The binder covered a patch on a lipoyl-binding domain-containing protein from Afipia felis, made of short strand segments and their neighbouring loops. Two exposed isoleucines lay there among charged and polar side chains, next to a loop carrying methionine, leucine and proline.

Target sequence: MTDLIVQPDLWITRMLPEGIIEKWLVADGATVASDDPVVDLRIENQLRRLKSPSPGRLTIYARPNSIVEPGTVIGRVDAP

Starting design, an 87-residue minibinder: MKLEEAIERVRLGFREALGVEPSEVNYKVKGKIVAMVFVLEKFDEEKVKKVLESEGFSVVRMRSFYNEETKAFTVIVRAEAAPELIQ

Structure prediction before any mutation:
Amino acid sequence: MTDLIVQPDLWITRMLPEGIIEKWLVADGATVASDDPVVDLRIENQLRRLKSPSPGRLTIYARPNSIVEPGTVIGRVDAP
Amino acid sequence: MKLEEAIERVRLGFREALGVEPSEVNYKVKGKIVAMVFVLEKFDEEKVKKVLESEGFSVVRMRSFYNEETKAFTVIVRAEAAPELIQ
Repeated sequence: MTDLIVQPDLWITRMLPEGIIEKWLVADGATVASDDPVVDLRIENQLRRLKSPSPGRLTIYARPNSIVEPGTVIGRVDAP
Repeated sequence: MKLEEAIERVRLGFREALGVEPSEVNYKVKGKIVAMVFVLEKFDEEKVKKVLESEGFSVVRMRSFYNEETKAFTVIVRAEAAPELIQ
């Protein structure tokens, strides 16, 4: 299993440390491949798209419009 | 006075000031800082700030953007909470 983590380097200035989940691009429980786009975040007023770190079944922890910070774990991908 | 009660009064304050309640409210507490997200069909920065301040939140920064999928503003607030709200 692999955590889906909001990487700290997605922030450039850190003046606006609170980001949000804008929307998930796949359903909770979906089977995903490595590098499939899975979620859009709003960070420092910019859209950031994250990709699955591994193949497997995605479990979503963070709902749309929930607050994220550098290092927040927002989901998990479990190997098939 | 609990933080959750203050946020409920903010919700009601938005209904009074803006004519709408937020369809979603999320918040996260870190010490005296409370980060809040409101999803609102109508947004007026000054009215939102006034409601928050009347309920013990000193607004440090406020941002908003219109979300085409929800047809609503997503409003992100960083505020300092009055000490009584944290305890």

The binder faced this patch with four strands. Each mutant was built on the best design so far, called the reference, and compared with it. All structures and binding changes came from a prediction model's assessment of each variant, and none was measured.

R63Y was expected to be a stronger binder and became the reference. On the binder's third strand, Arg63 had rested against target Leu16 and hydrogen-bonded to the backbone of target Glu18. Tyrosine gave up that bond but kept Leu16 and reached target Asn45, while binder Phe65 and Arg78 picked up target Glu22 and Pro17, respectively. The wider packing probably outweighed the lost bond.

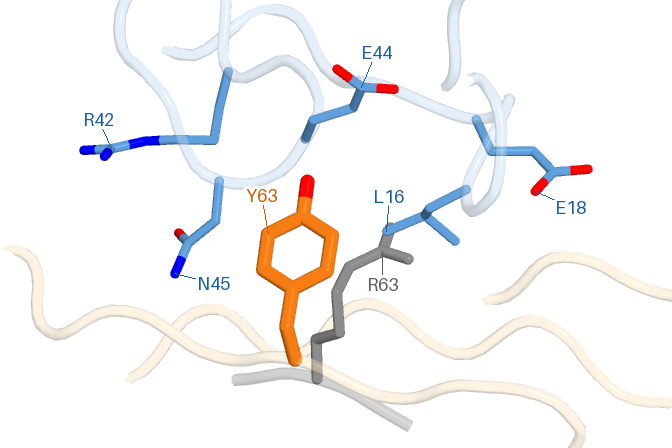
R63Y, with the old side chain in gray, the new one in orange, and target Leu16, Glu18 and Asn45 among the residues in blue. Dashes in these pictures mark polar contacts in a single prediction; a bond that most other predictions lack is treated as absent in the text.

R61P+R78L was predicted to bind far more weakly. Arg78, on the fourth strand, had lain against target Pro17 and Glu18 and formed a salt bridge with the latter. Leucine, shorter and uncharged, only grazed that loop. Pro61 still met target Leu16, but proline lacks the backbone NH used in strand pairing, so either mutation could have contributed.

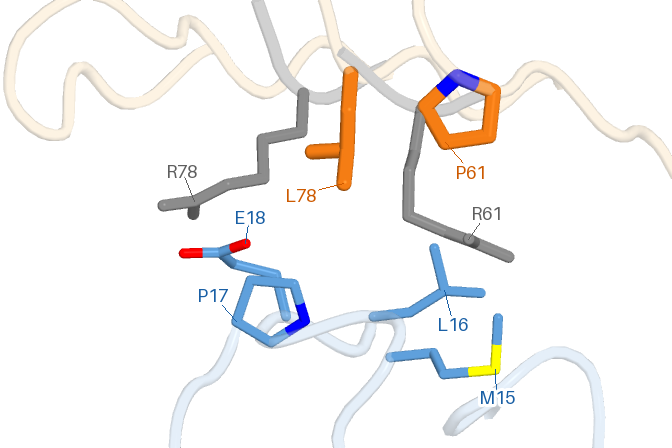
R61P+R78L beside target Met15, Leu16, Pro17 and Glu18.

With R78K alone, a weaker binder was expected. Lysine preserved the positive charge and still touched target Glu18, yet lost both the salt bridge and the contact with Pro17. Charge alone seemed insufficient here, perhaps because arginine's longer reach and flat guanidinium group let it pack and pair at once.

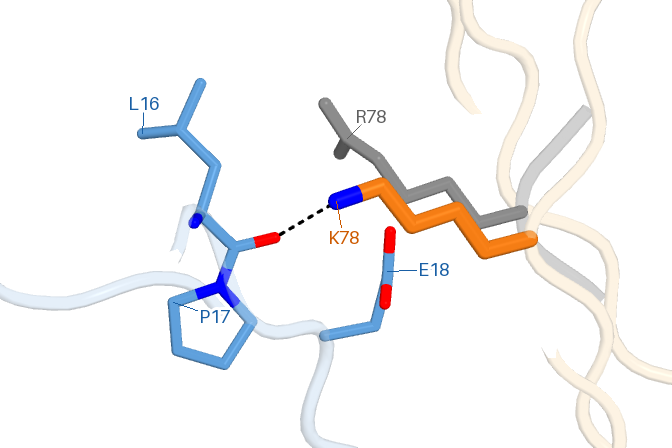
R78K near target Leu16, Pro17 and Glu18.

The prediction for E24V+R78S was a much weaker binder. On the first strand, valine abandoned the hydrogen bond and packing that Glu24 had made with target Asn65. Ser78 offered target Glu18 only a hydrogen bond. Binder Arg61 took over the salt bridge and the Pro17 contact, apparently without making up for the two losses.

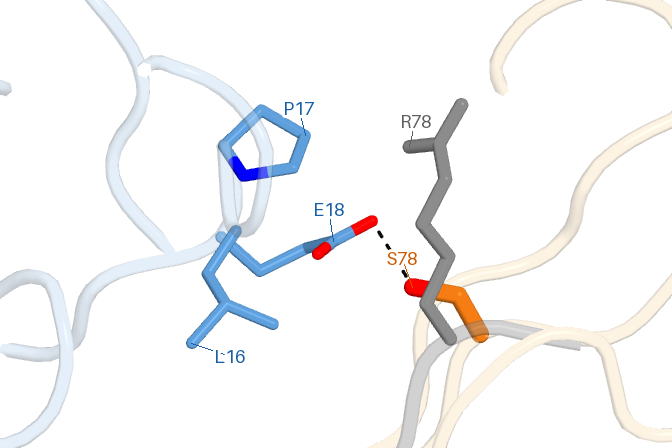
R78S with target Leu16, Pro17 and Glu18.

V37P, too, was expected to be a far weaker binder. In the second strand, proline retained valine's contact with target Ile67 and added target Asn65. Around it, however, binder Glu24 left Asn65 for target Arg63, and binder Ala35 lost target Glu18. Proline may have distorted the strand and shifted the sheet against the target.

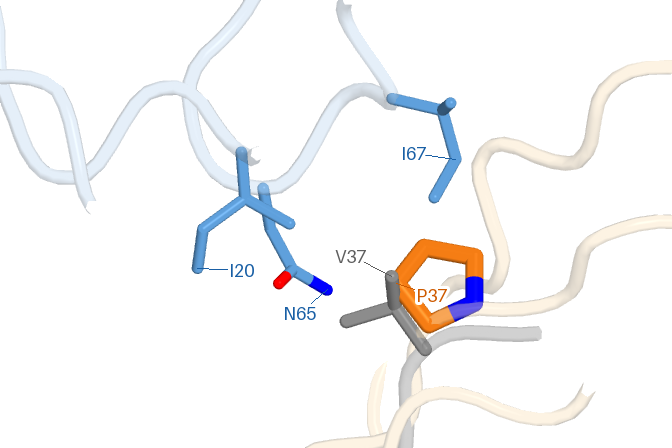
V37P facing target Ile20, Asn65 and Ile67.

Y27V left predicted binding essentially unchanged, and the reference stayed. Both tyrosine and valine merely brushed target Ile67 from this first-strand position, suggesting that its side chain did little at the interface.

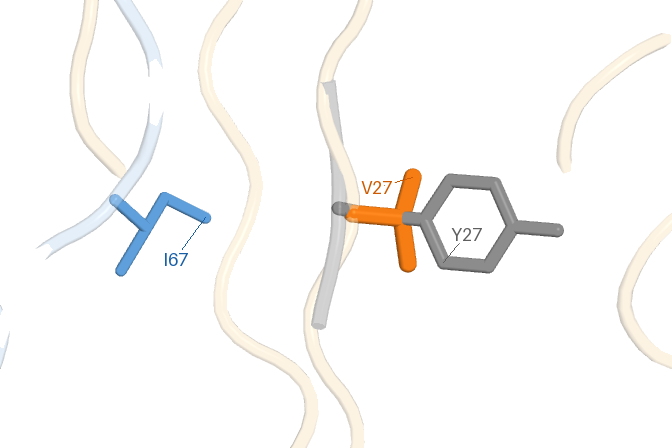
Y27V near target Ile67.

K30R+A35S was expected to bind more weakly. Arginine maintained the salt bridge from binder Lys30 to target Glu69, and Ser35 added a hydrogen bond to target Glu18 while preserving alanine's packing there. Binder Tyr63 also bonded to the Glu18 backbone, but the contacts with target Asn45, Glu22 and Pro17 that had arrived with R63Y disappeared. Extra hydrogen bonds may have been poor compensation for that packing, though neither mutation could be blamed individually.

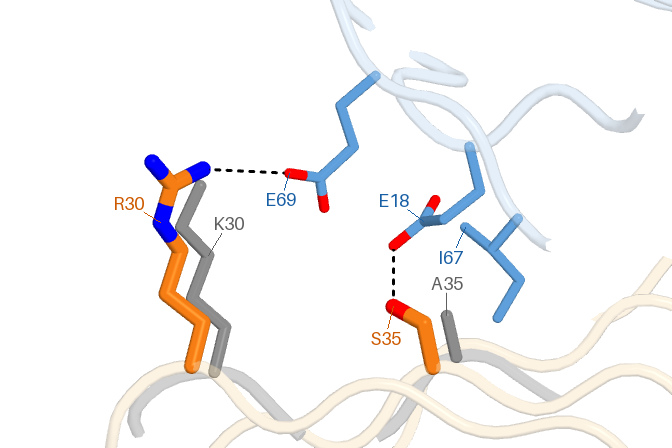
K30R+A35S with target Glu18, Ile67 and Glu69.

For E69D+R78N, the model pointed to a much weaker binder. In a binder loop, Asp69 kept the salt bridge that glutamate had made with target Lys23. Asn78 hydrogen-bonded to target Glu18 but lost arginine's packing and charge pairing, even as binder Lys30 found Glu18. Given R78K, position 78 was the likelier cause.

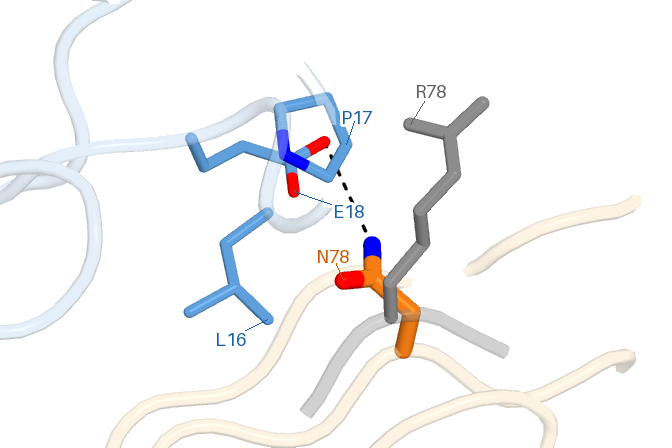
R78N beside target Leu16, Pro17 and Glu18.

K28E+F65Y was expected to be a far weaker binder. Tyr65 preserved phenylalanine's contacts with target Ile20, Glu22 and Arg42, and added a hydrogen bond to Glu22. On the first strand, Glu28 lay against target Ile67 as lysine had, but brought a negative charge close to target Glu69. Repulsion was a plausible explanation, although the tyrosine was never tested alone.

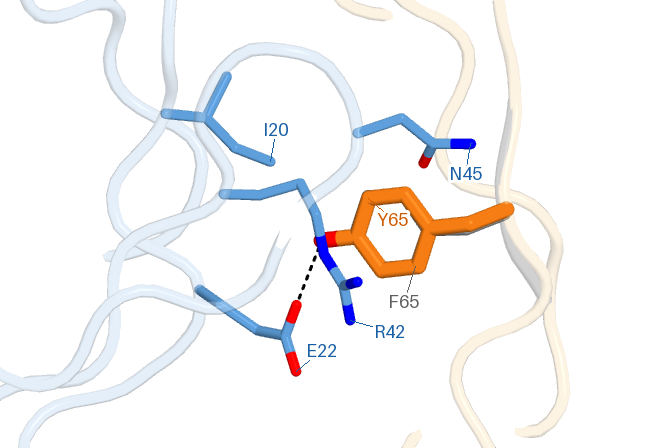
F65Y among target Ile20, Glu22, Arg42 and Asn45.

E69S was predicted to bind about as well as the reference and was not kept. Serine lost the salt bridge to target Lys23, and binder Arg78 packed less against target Glu18. The Lys23 pairing thus seemed dispensable, as exposed salt bridges often are when water competes for both partners.

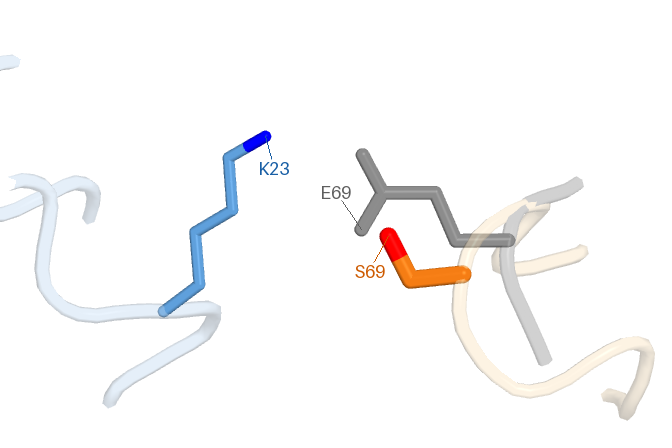
E69S and target Lys23.

I76L gave what was expected to be a stronger binder, and it was carried forward. From the fourth strand, isoleucine had packed only against target Ile20, whereas leucine also reached Leu16 and Glu18. Binder Val37 and Tyr63 closed in on Ile20 as Phe65 left it, and binder Lys28 hydrogen-bonded to the backbone of target Ile67. Branching one carbon farther from the backbone probably let leucine fit this surface better.

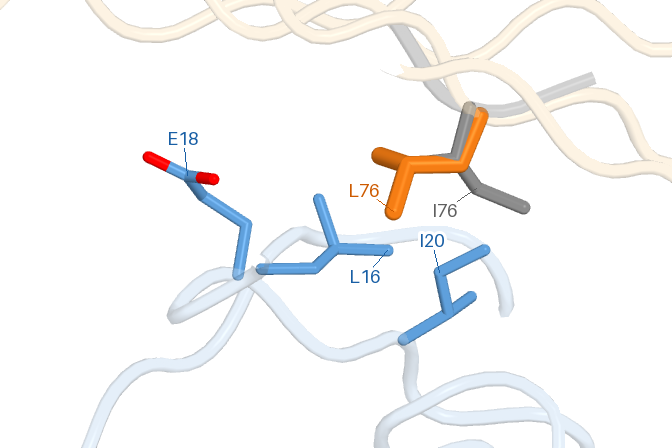
I76L against target Leu16, Glu18 and Ile20.

Much weaker binding was predicted for K28H+V37F. Binder Lys28 and Val37 had both rested on target Ile67, with Val37 also touching Ile20. The mutant could not be placed reliably on the target, so its contacts were unknown. Phenylalanine may have been too bulky there, but histidine could also have been responsible.

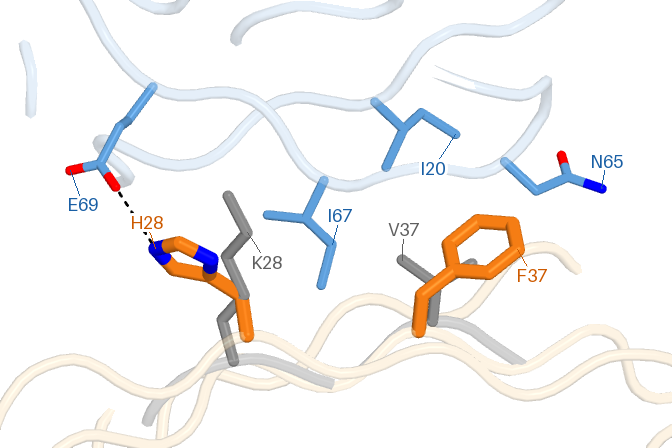
K28H+V37F with target Ile20, Asn65, Ile67 and Glu69.

M36F+S64H+T74I was expected to be a stronger binder and became the reference. Before and after mutation, these strand positions only skimmed the target: 36 at Ile67, 64 at Asn45, and 74 at Ile20 and Asn65. Binder Glu24 even lost its packing against Asn65. The contacts did not explain the gain.

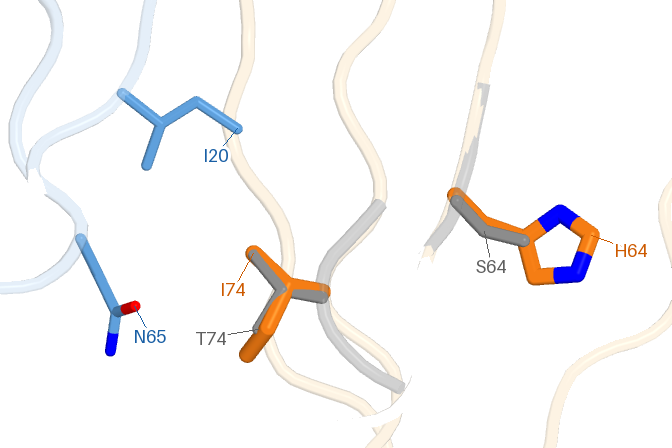
S64H+T74I, with target Ile20 and Asn65.

F65A produced a far weaker binder in the prediction. The ring had lain against target Glu22 and Arg42, and alanine held no lasting contact. Binder Tyr63 also lost target Ile20, and binder Arg78 lost target Leu16. The ring probably both covered the long arms of those charged residues and helped seat the rest of the sheet.

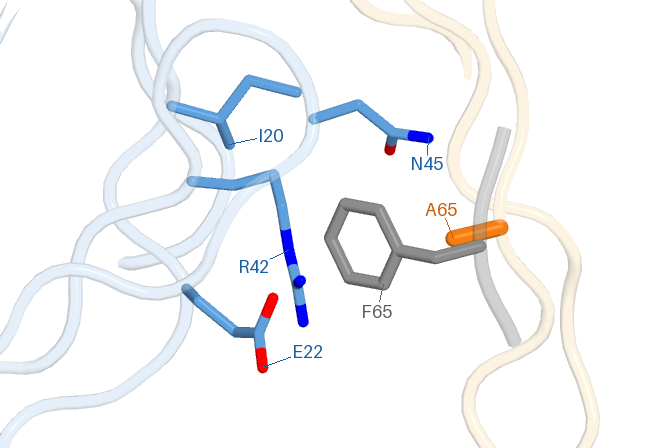
F65A opposite target Ile20, Glu22, Arg42 and Asn45.

Y63E was expected to be neither a stronger nor a weaker binder, so tyrosine stayed. Glutamate gave up packing against target Ile20, Glu44 and Asn45, but kept Leu16 and hydrogen-bonded to the Asn45 backbone. A ring was evidently not essential. What tyrosine and glutamate shared, and the original arginine lacked, may have been the ability to bridge Leu16 and Asn45.

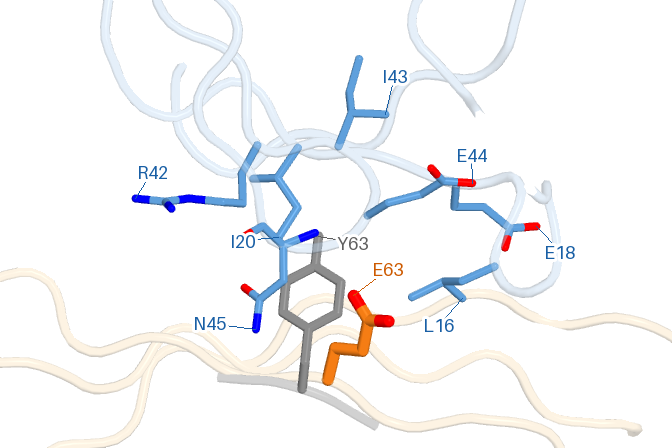
Y63E with target Leu16, Ile20, Glu44 and Asn45.

R61G+T70Q was expected to be a stronger binder and was adopted. Glycine surrendered nearly all of Arg61's packing against target Met15 and Leu16, and binder Leu76 also lost Leu16. In the binder loop, Gln70 hydrogen-bonded to target Asn65 where threonine had made no stable contact, and binder Glu24 regained its packing on that residue. The longer amide side chain plausibly helped, but the two mutations were not separated.

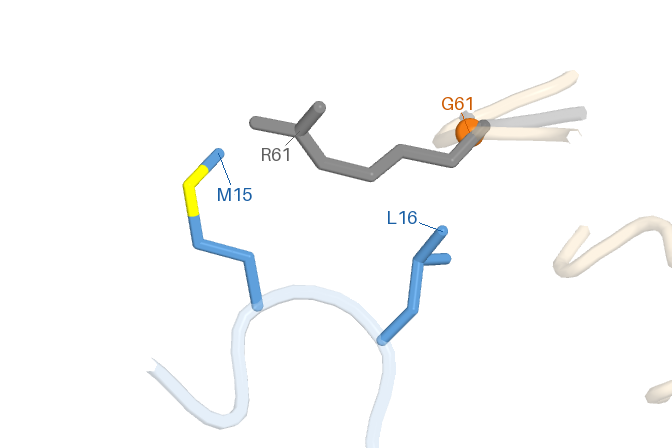
R61G beside target Met15 and Leu16.

That design was the best overall, carrying M36F+R61G+R63Y+S64H+T70Q+T74I+I76L. It had a confidently modelled interface and was expected to be a far stronger binder than the starting design.

Final sequence: MKLEEAIERVRLGFREALGVEPSEVNYKVKGKIVAFVFVLEKFDEEKVKKVLESEGFSVVGMYHFYNEEQKAFIVLVRAEAAPELIQ

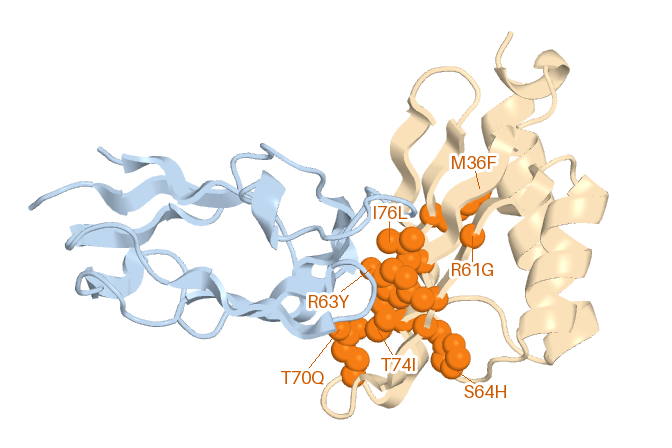
The final complex, with the target in pale blue, the binder in pale orange, and side chains that differ from the start as orange spheres.

The predictions favored a binder whose sheet covered target Ile20 and Ile67 with aliphatic side chains, notably Leu76 and Val37. They favored arginine at binder position 78 against target Pro17 and Glu18, a large side chain such as phenylalanine at 65 over target Glu22 and Arg42, and tyrosine or glutamate at 63 between target Leu16 and Asn45. In the best design, binder Glu24, Asn26 and Gln70 all supplied hydrogen bonds to target Asn65, while binder positions 27, 61 and 69 had appeared more forgiving. The predictions argued against replacing Arg78, shrinking Phe65 or putting proline at 37. Less certainly, because these mutations came in pairs, they also disfavored a bulky ring at 37 and a negative charge at 28 near target Glu69.